The target is a DM2 domain-containing protein from Spermatophyta, possibly a single domain of it: MSRVFGGCRVLMAAAKAEAASPAPEKMKSGLLKPQSISPALKKFVGVPEISRNEAVKKIWEHIKLNQLQDPANKRQIHCDDKLKSILDGRDKVGMFEISGLLASHFPKRK

The starting binder is a nanobody, numbered sequentially along its chain: DVQLVESGGGLVQPGGSLRLSCAASESSFFIFFMAWYRQGPGEQRELVAVIDAGGRTEYADSVKGRFTISRDNAKNMVYLLMSNLRPEDTAVYYCNRVDYEPWGQGTQVTVSS

The two are predicted to dock like this:
Amino acid sequence: MSRVFGGCRVLMAAAKAEAASPAPEKMKSGLLKPQSISPALKKFVGVPEISRNEAVKKIWEHIKLNQLQDPANKRQIHCDDKLKSILDGRDKVGMFEISGLLASHFPKRK
Amino acid sequence: DVQLVESGGGLVQPGGSLRLSCAASESSFFIFFMAWYRQGPGEQRELVAVIDAGGRTEYADSVKGRFTISRDNAKNMVYLLMSNLRPEDTAVYYCNRVDYEPWGQGTQVTVSS
Repeated sequence: MSRVFGGCRVLMAAAKAEAASPAPEKMKSGLLKPQSISPALKKFVGVPEISRNEAVKKIWEHIKLNQLQDPANKRQIHCDDKLKSILDGRDKVGMFEISGLLASHFPKRK
Repeated sequence: DVQLVESGGGLVQPGGSLRLSCAASESSFFIFFMAWYRQGPGEQRELVAVIDAGGRTEYADSVKGRFTISRDNAKNMVYLLMSNLRPEDTAVYYCNRVDYEPWGQGTQVTVSS
């Protein structure tokens, strides 16, 4: 490929970072689409709208950062005050319960 | 460094059934939304079914009523039960979490008369 195109695209093609996220999926799904959220969840995630998948990602980041997994049972989460505010006040939750407990913070499916 | 392994594909006649399996090396992978995708010859990879950690499911219109995604959190497994298979379901099927870049090898499903 010749260099006559004016950009240094050939040189950059070898170098660069992944801006390559997966192609957006066009499922008509409340699970993947950003939706308005409750005030409590908005305070936790810091944005006015978020998809359910992205909310779970934010919660898991918080869990890992604060080491909230039970060391004897990594499937169990010991909620801090921030998590209690969005997980029905629970002191402990199973890791696979989180998405179900978040449902009350999102609009109901009709 | 999570490894995803799809299995259960094969050659099947129209109207037949297959169950695909997806294993991951770490259970924390399954706290995210898991999905099955497929890529037919010369086509873009498309999302087929998605399941959240609590078991809520959603499906592409082309497979509703015929495919069932499920999970077994104790075994770190996700499944796709495909029934009433049609030739247009022929594809390589991949499991992955939504928005994760590395892909497994996939498993080939071929539906031919």

Every structure here, and every verdict on whether a change helps binding, hurts it or leaves it alone, is computed rather than measured.

## Two neighbors in CDR3

What does Y100H/E101Y do to the starting design? It ranks about the same, so the start remains the current lead. Binder position 100 makes no consistent contact as tyrosine or histidine, and the new Y101 gives up only a faint brush with target A20 and P22. These side chains seem to contribute little here.

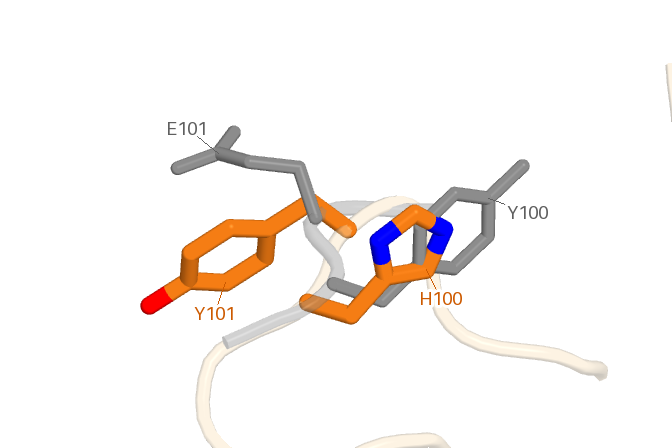
Y100H/E101Y with the old binder laid onto the new pose, old side chains gray and new ones orange; target residues, blue in the close-ups, are too distant to be drawn here. These views use one predicted model apiece and draw its polar contacts as dashes; the discussion ignores those that don't recur across predictions.

## Across the three loops

How does F33I/E58D/D99G/Y100F fare? Predicted affinity rises sharply, and this variant becomes the current lead.

In CDR1, I33 keeps the contacts with target L31 and N53, including a backbone hydrogen bond to N53, but no longer touches target R52. In CDR2, the shorter D58 still hydrogen-bonds to target S29, though it loses target L31 and a salt bridge to R109. D99G removes a negative charge near target E54, plausibly easing repulsion, while F100 makes no lasting contact. Binder I31 and F32 also gain target V56. No single swap can take the credit.

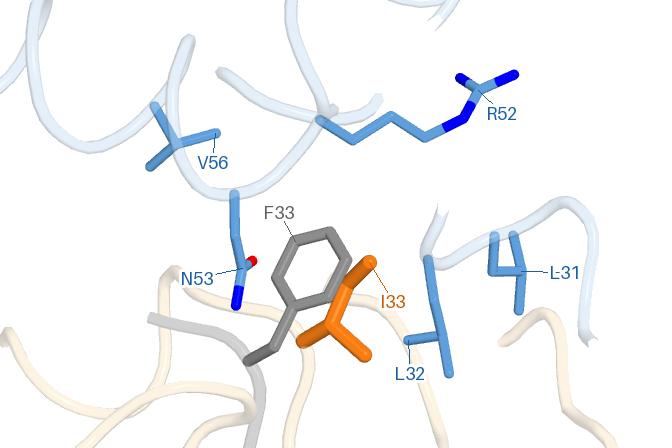
F33I beside target L31, L32, R52, N53 and V56.

## A larger ring at 59

Does Y59W make a difference? The ranking hardly moves, and the lead stays. Tyrosine and tryptophan both merely graze target M27, so the larger ring in CDR2 apparently finds no useful extra surface.

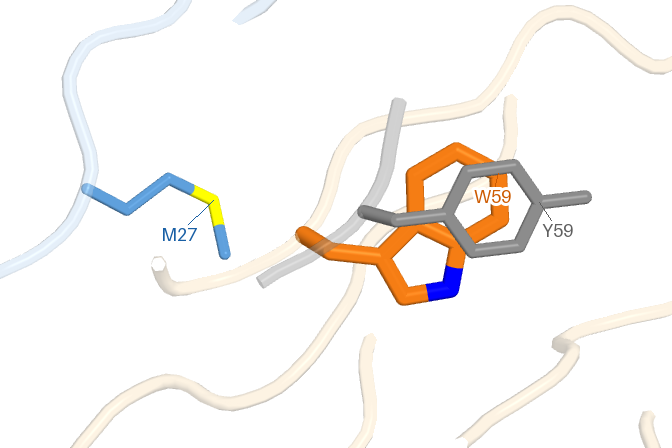
Y59W near target M27.

## Tryptophan at 32

What about the same residue in CDR1, with F32W? The calculation strongly disfavors it. Binder F32 lies against N53, V56 and K57 on a target helix. Tryptophan keeps the latter two and reaches target W60, but leaves N53. Meanwhile binder I31 loses target V56, and I33 loses its backbone hydrogen bond to target N53. Despite new contacts elsewhere, the bulkier ring seems to unsettle its neighbors.

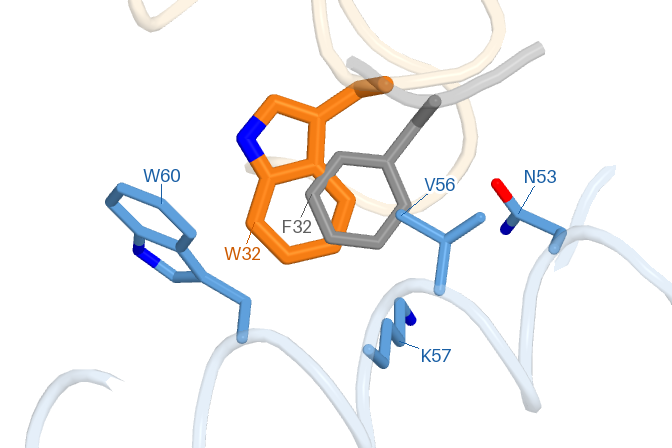
F32W among target N53, V56, K57 and W60.

## One carbon fewer at 31

How is I31V received? It ranks worse than the lead. Binder I31 sits in a hydrophobic patch formed by target V56, W60, M95 and F96. Valine, one carbon smaller, keeps the rest but falls short of V56, which suggests that it leaves the patch underfilled.

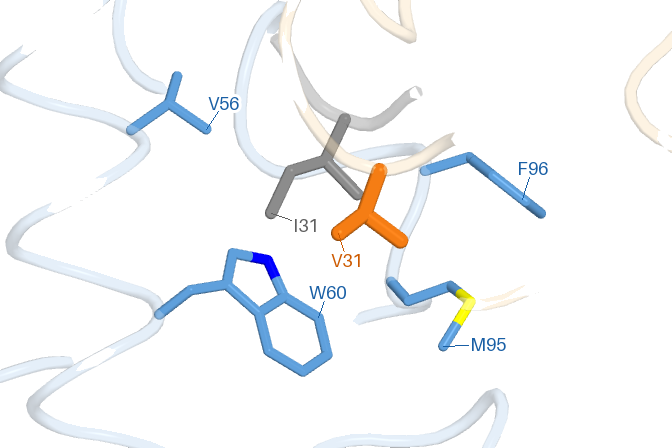
I31V with target V56, W60, M95 and F96.

## The CDR2 turn

Which way does A53V/G54D go? It is favored by the calculation and takes over as the current lead.

The direct contacts explain little. V53 only skims target F96 and S99, as alanine did, and D54 loses glycine's faint touch on S99. However, the binder settles differently: its S27 hydrogen-bonds to target R75, its S28 meets target M95 and its F32 reaches target W60. Binder R56 also moves away from the similarly charged target R52. The gain may come from this repositioning.

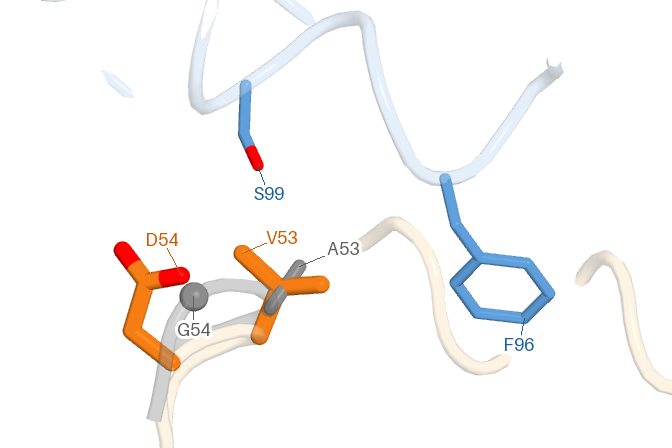
A53V/G54D near target F96 and S99.

## Earlier swaps in new company

What happens with I31V/F32W/Y59W/V98Q? This variant ranks far worse, and the modelling cannot place it reliably on the target. I31V and F32W were each disfavored alone. V98Q also puts a polar side chain where the lead's CDR3 valine rests on target L32. Without a trustworthy pose, the blame cannot be divided.

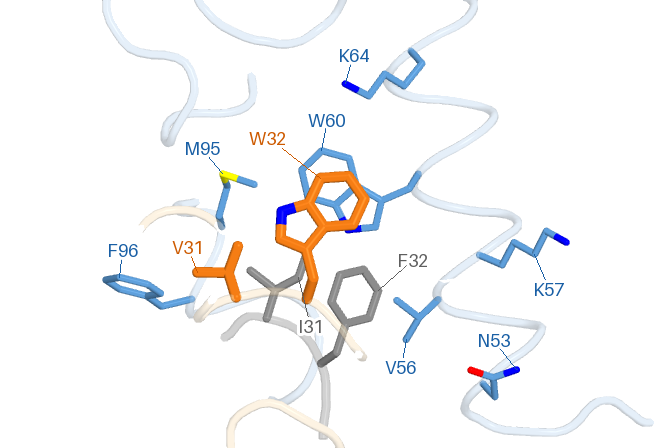
I31V and F32W, with target V56, K57, W60, M95 and F96 among the residues drawn.

## Moving charges around

How does I31D/V53I/D58I/G99A compare with the lead? It is expected to hurt badly, and again the binder's placement is uncertain. I31D brings a charge to the position that fills the hydrophobic patch, while D58I removes the group that hydrogen-bonds to target S29. The other swaps add bulk, including at binder G99, whose backbone bonds to target K57 in the lead. Burying an aspartate is a likely cost, though it is not tested alone.

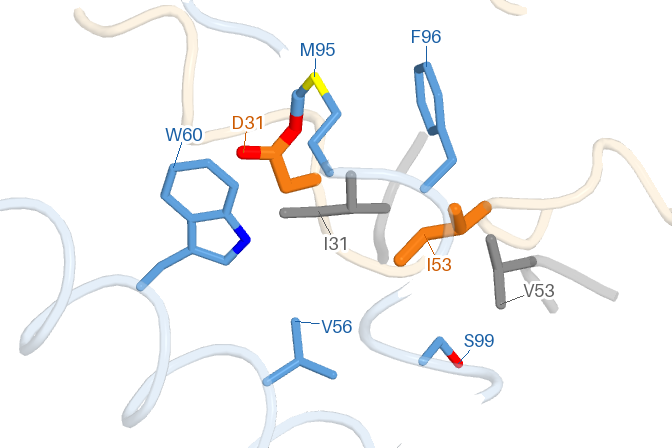
I31D and V53I with target V56, W60, M95, F96 and S99.

## Glycine at 101

Does E101G matter? Predicted affinity is essentially unchanged, and the lead keeps its glutamate. Neither residue holds a contact with the target. Together with the earlier tyrosine, this suggests a tolerant position in CDR3.

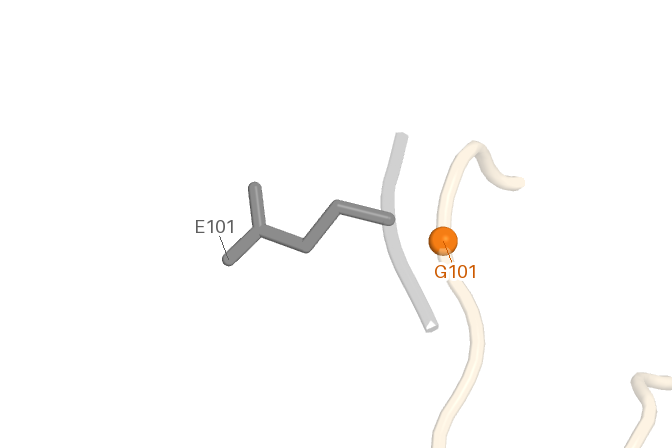
E101G, with no target residue near enough to be drawn.

## Glutamine at 32

What is the effect of F32Q? Predicted affinity falls steeply. Glutamine forms a hydrogen bond to the backbone of target N53 and still touches K57, but it abandons V56 and W60. The binder moves, losing its hydrogen bonds from S27 to target R75 and from G99 to target K57. The new polar contact appears to be poor compensation for a well-fitted aromatic ring.

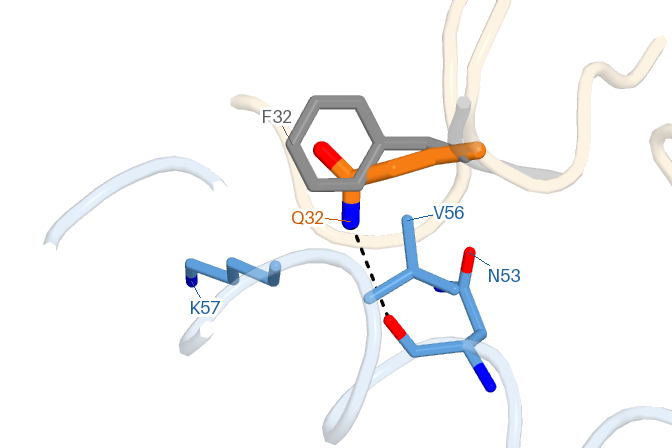
F32Q with target N53, V56 and K57, the old binder laid onto the new pose.

## Bulkier residues along CDR1

Where does S27T/S28F/I31W/I33R land? Far below the lead in the ranking.

Some new contacts look attractive. Binder W31 reaches target I98 and hydrogen-bonds to the backbone of M95, while R33 bonds to the backbone of target L31. But R33 also brings positive charge near target R109, T27 loses the bond to target R75, and F28 touches only what serine already did. The binder shifts, pulling its F32 off target W60. Crowding and repulsion may both outweigh the additions.

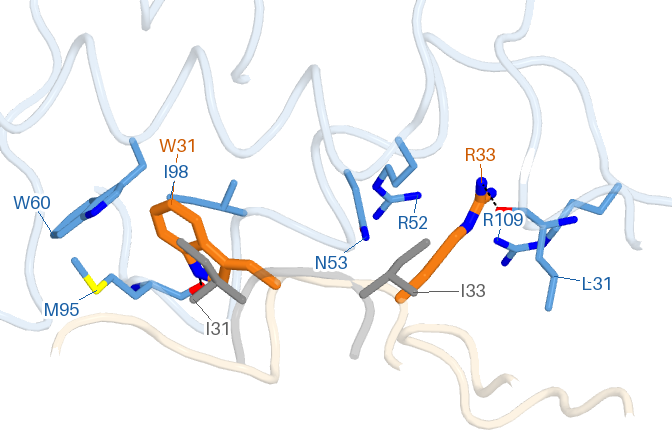
I31W and I33R with target L31, R52, N53, W60, M95, I98 and R109.

## Alanine at 29

What comes of F29A? The variant ranks better and is now the current lead. Neither phenylalanine nor alanine at this CDR1 position makes a stable contact with the target, so the contacts do not explain the gain. An effect on the loop's shape is possible, but that is a guess.

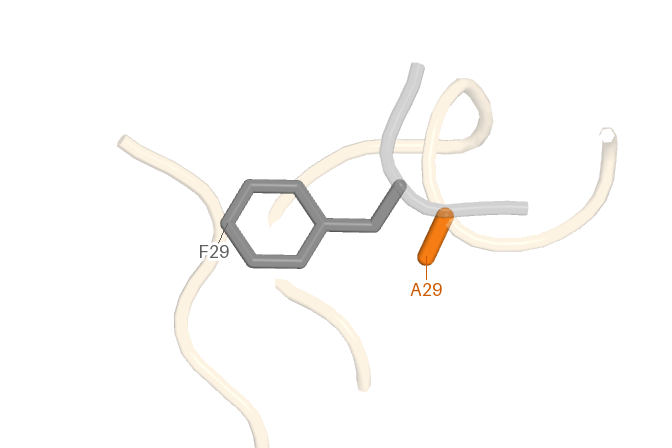
F29A, with no target residue close enough to show.

## Asparagine at 98

How does V98N alone turn out? It is heavily disfavored. Binder V98 leans on target L32 and makes a backbone hydrogen bond to target N53. Asparagine still touches L32, but the bond disappears and the binder repositions, with CDR1 losing contacts to target R75 and W60. A polar amide is probably a poor partner for leucine, consistent with the earlier variant containing V98Q.

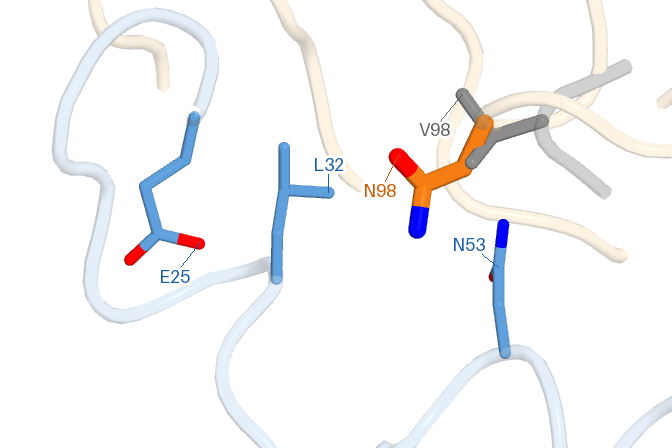
V98N near target E25, L32 and N53.

## An acid and some branched side chains

What does S28D/F32I/I33V/T57V bring? A large drop in predicted affinity. Binder D28 gains a salt bridge to target K64, but I32 no longer reaches target W60 and V33 loses target L31. Binder position 57 stays at the fringe of L31 either way. The smaller side chains at 32 and 33 may surrender more hydrophobic contact than the salt bridge repays.

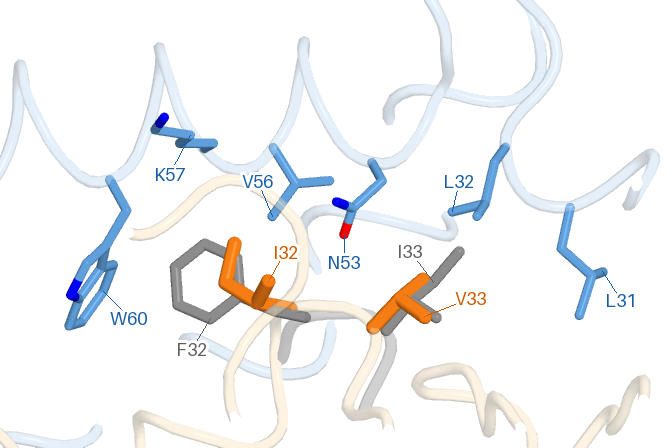
F32I and I33V with target L31, L32, N53, V56, K57 and W60.

## Tyrosine and proline in CDR1

What about F30Y/I31P? The pair ranks much worse than the lead. Binder Y30 rests on target F96 just as phenylalanine did. P31 keeps target M95 and F96 but loses V56 and W60, and binder S28 also leaves W60. Proline is the likelier culprit, since it covers less of the patch and constrains the backbone, although the swaps are not separated.

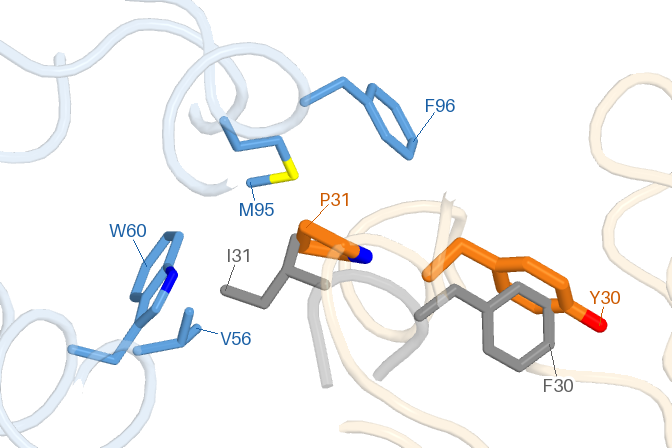
F30Y/I31P beside target V56, W60, M95 and F96.

## Proline at 27

And a proline earlier in the loop, S27P? The calculation sees no real difference, so serine stays. Binder S27 hydrogen-bonds to target R75 and touches F96. Proline gives up the bond but lies against target R75, M95 and F96. The trade seems even, suggesting that this hydrogen bond is replaceable.

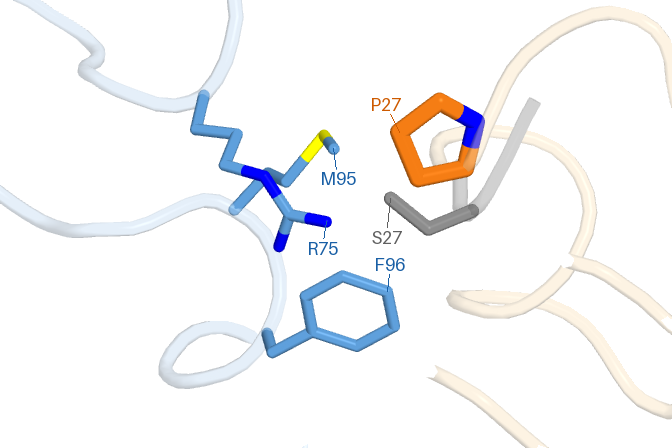
S27P with target R75, M95 and F96.

## The charges of CDR2

How does D52K/D54F/R56K/D58E rank? Worse, and the lead is unchanged. In this lead, binder D52 and D54 both form salt bridges with target R109, and the swaps remove them. F54 finds target S99 and G100 instead, K56 drops arginine's contacts with target L31 and R109, and E58 loses the hydrogen bond to target S29. The binder also shifts, and its I33 leaves target L31 and L32. Losing the acids around R109 is a plausible part of the cost.

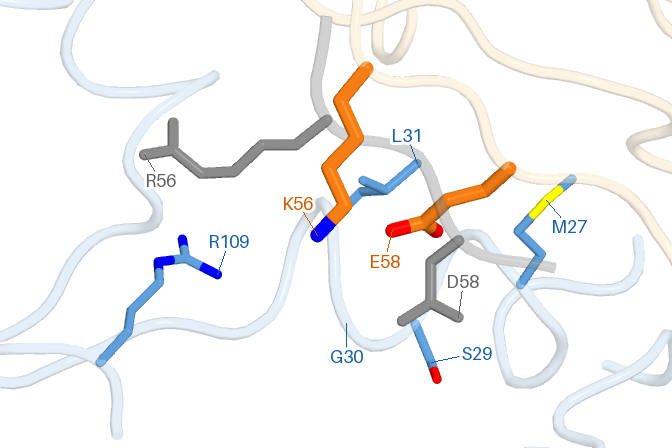
R56K and D58E with target M27, S29, G30, L31 and R109.

## Starting residues at 33 and 53

What happens if I33F/V53A restores these starting residues? It is expected to hurt binding, so neither swap is kept. Binder F33 makes the same contacts as isoleucine, with target L31, L32 and N53. A53 loses a marginal touch on target F96, and binder V98 comes away from target L32. These modest changes hint at a looser fit without showing which swap is responsible.

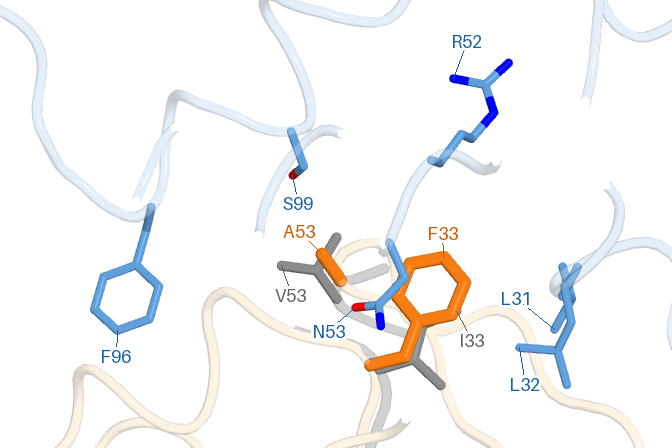
I33F/V53A with target L31, L32, R52, N53, F96 and S99.

## What this target wants

The best design overall carries F29A/F33I/A53V/G54D/E58D/D99G/Y100F. It ranks far better than the start, and its interface is predicted with confidence: DVQLVESGGGLVQPGGSLRLSCAASESSAFIFIMAWYRQGPGEQRELVAVIDVDGRTDYADSVKGRFTISRDNAKNMVYLLMSNLRPEDTAVYYCNRVGFEPWGQGTQVTVSS

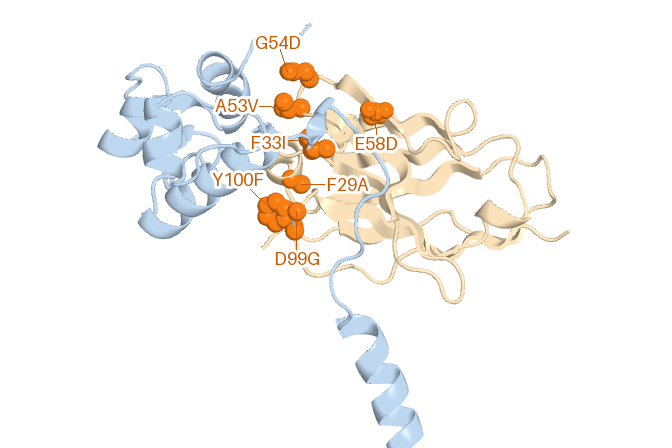
The final complex, with the target pale blue, the binder pale orange and the side chains that differ from the start as orange spheres.

Above all, the predictions favor a closely fitted hydrophobic CDR1. Binder position 31 suits isoleucine, spanning target V56, W60, M95 and F96. Position 32 suits phenylalanine, against target V56, K57 and W60, and both the larger tryptophan and the polar glutamine are strongly disfavored there. Binder F30 covers target F96, while I33 lies against target L31 and L32 and bonds through its backbone to N53.

In CDR3, the calculation prefers nonpolar valine at 98, next to target L32. The best design follows it with G99, which avoids a charge near target E54, and F100, both now contacting target K57. In CDR2, it places aspartates at 52 and 54 by target R109 and at 58 by target S29, with valine at 53. The evidence for these residues at 33, 52–54, 58, 99 and 100 comes only from combined swaps. Alanine at binder 29 is favored on its own, for reasons the contacts do not reveal, and positions 27, 59 and 101 show some tolerance.

The predictions argue against shrinking binder 31, putting polar side chains at 32 or 98, and probably stripping the acids from CDR2. They also warn against trading hydrophobic fit for an extra hydrogen bond or salt bridge, since several variants that gain one still rank far worse.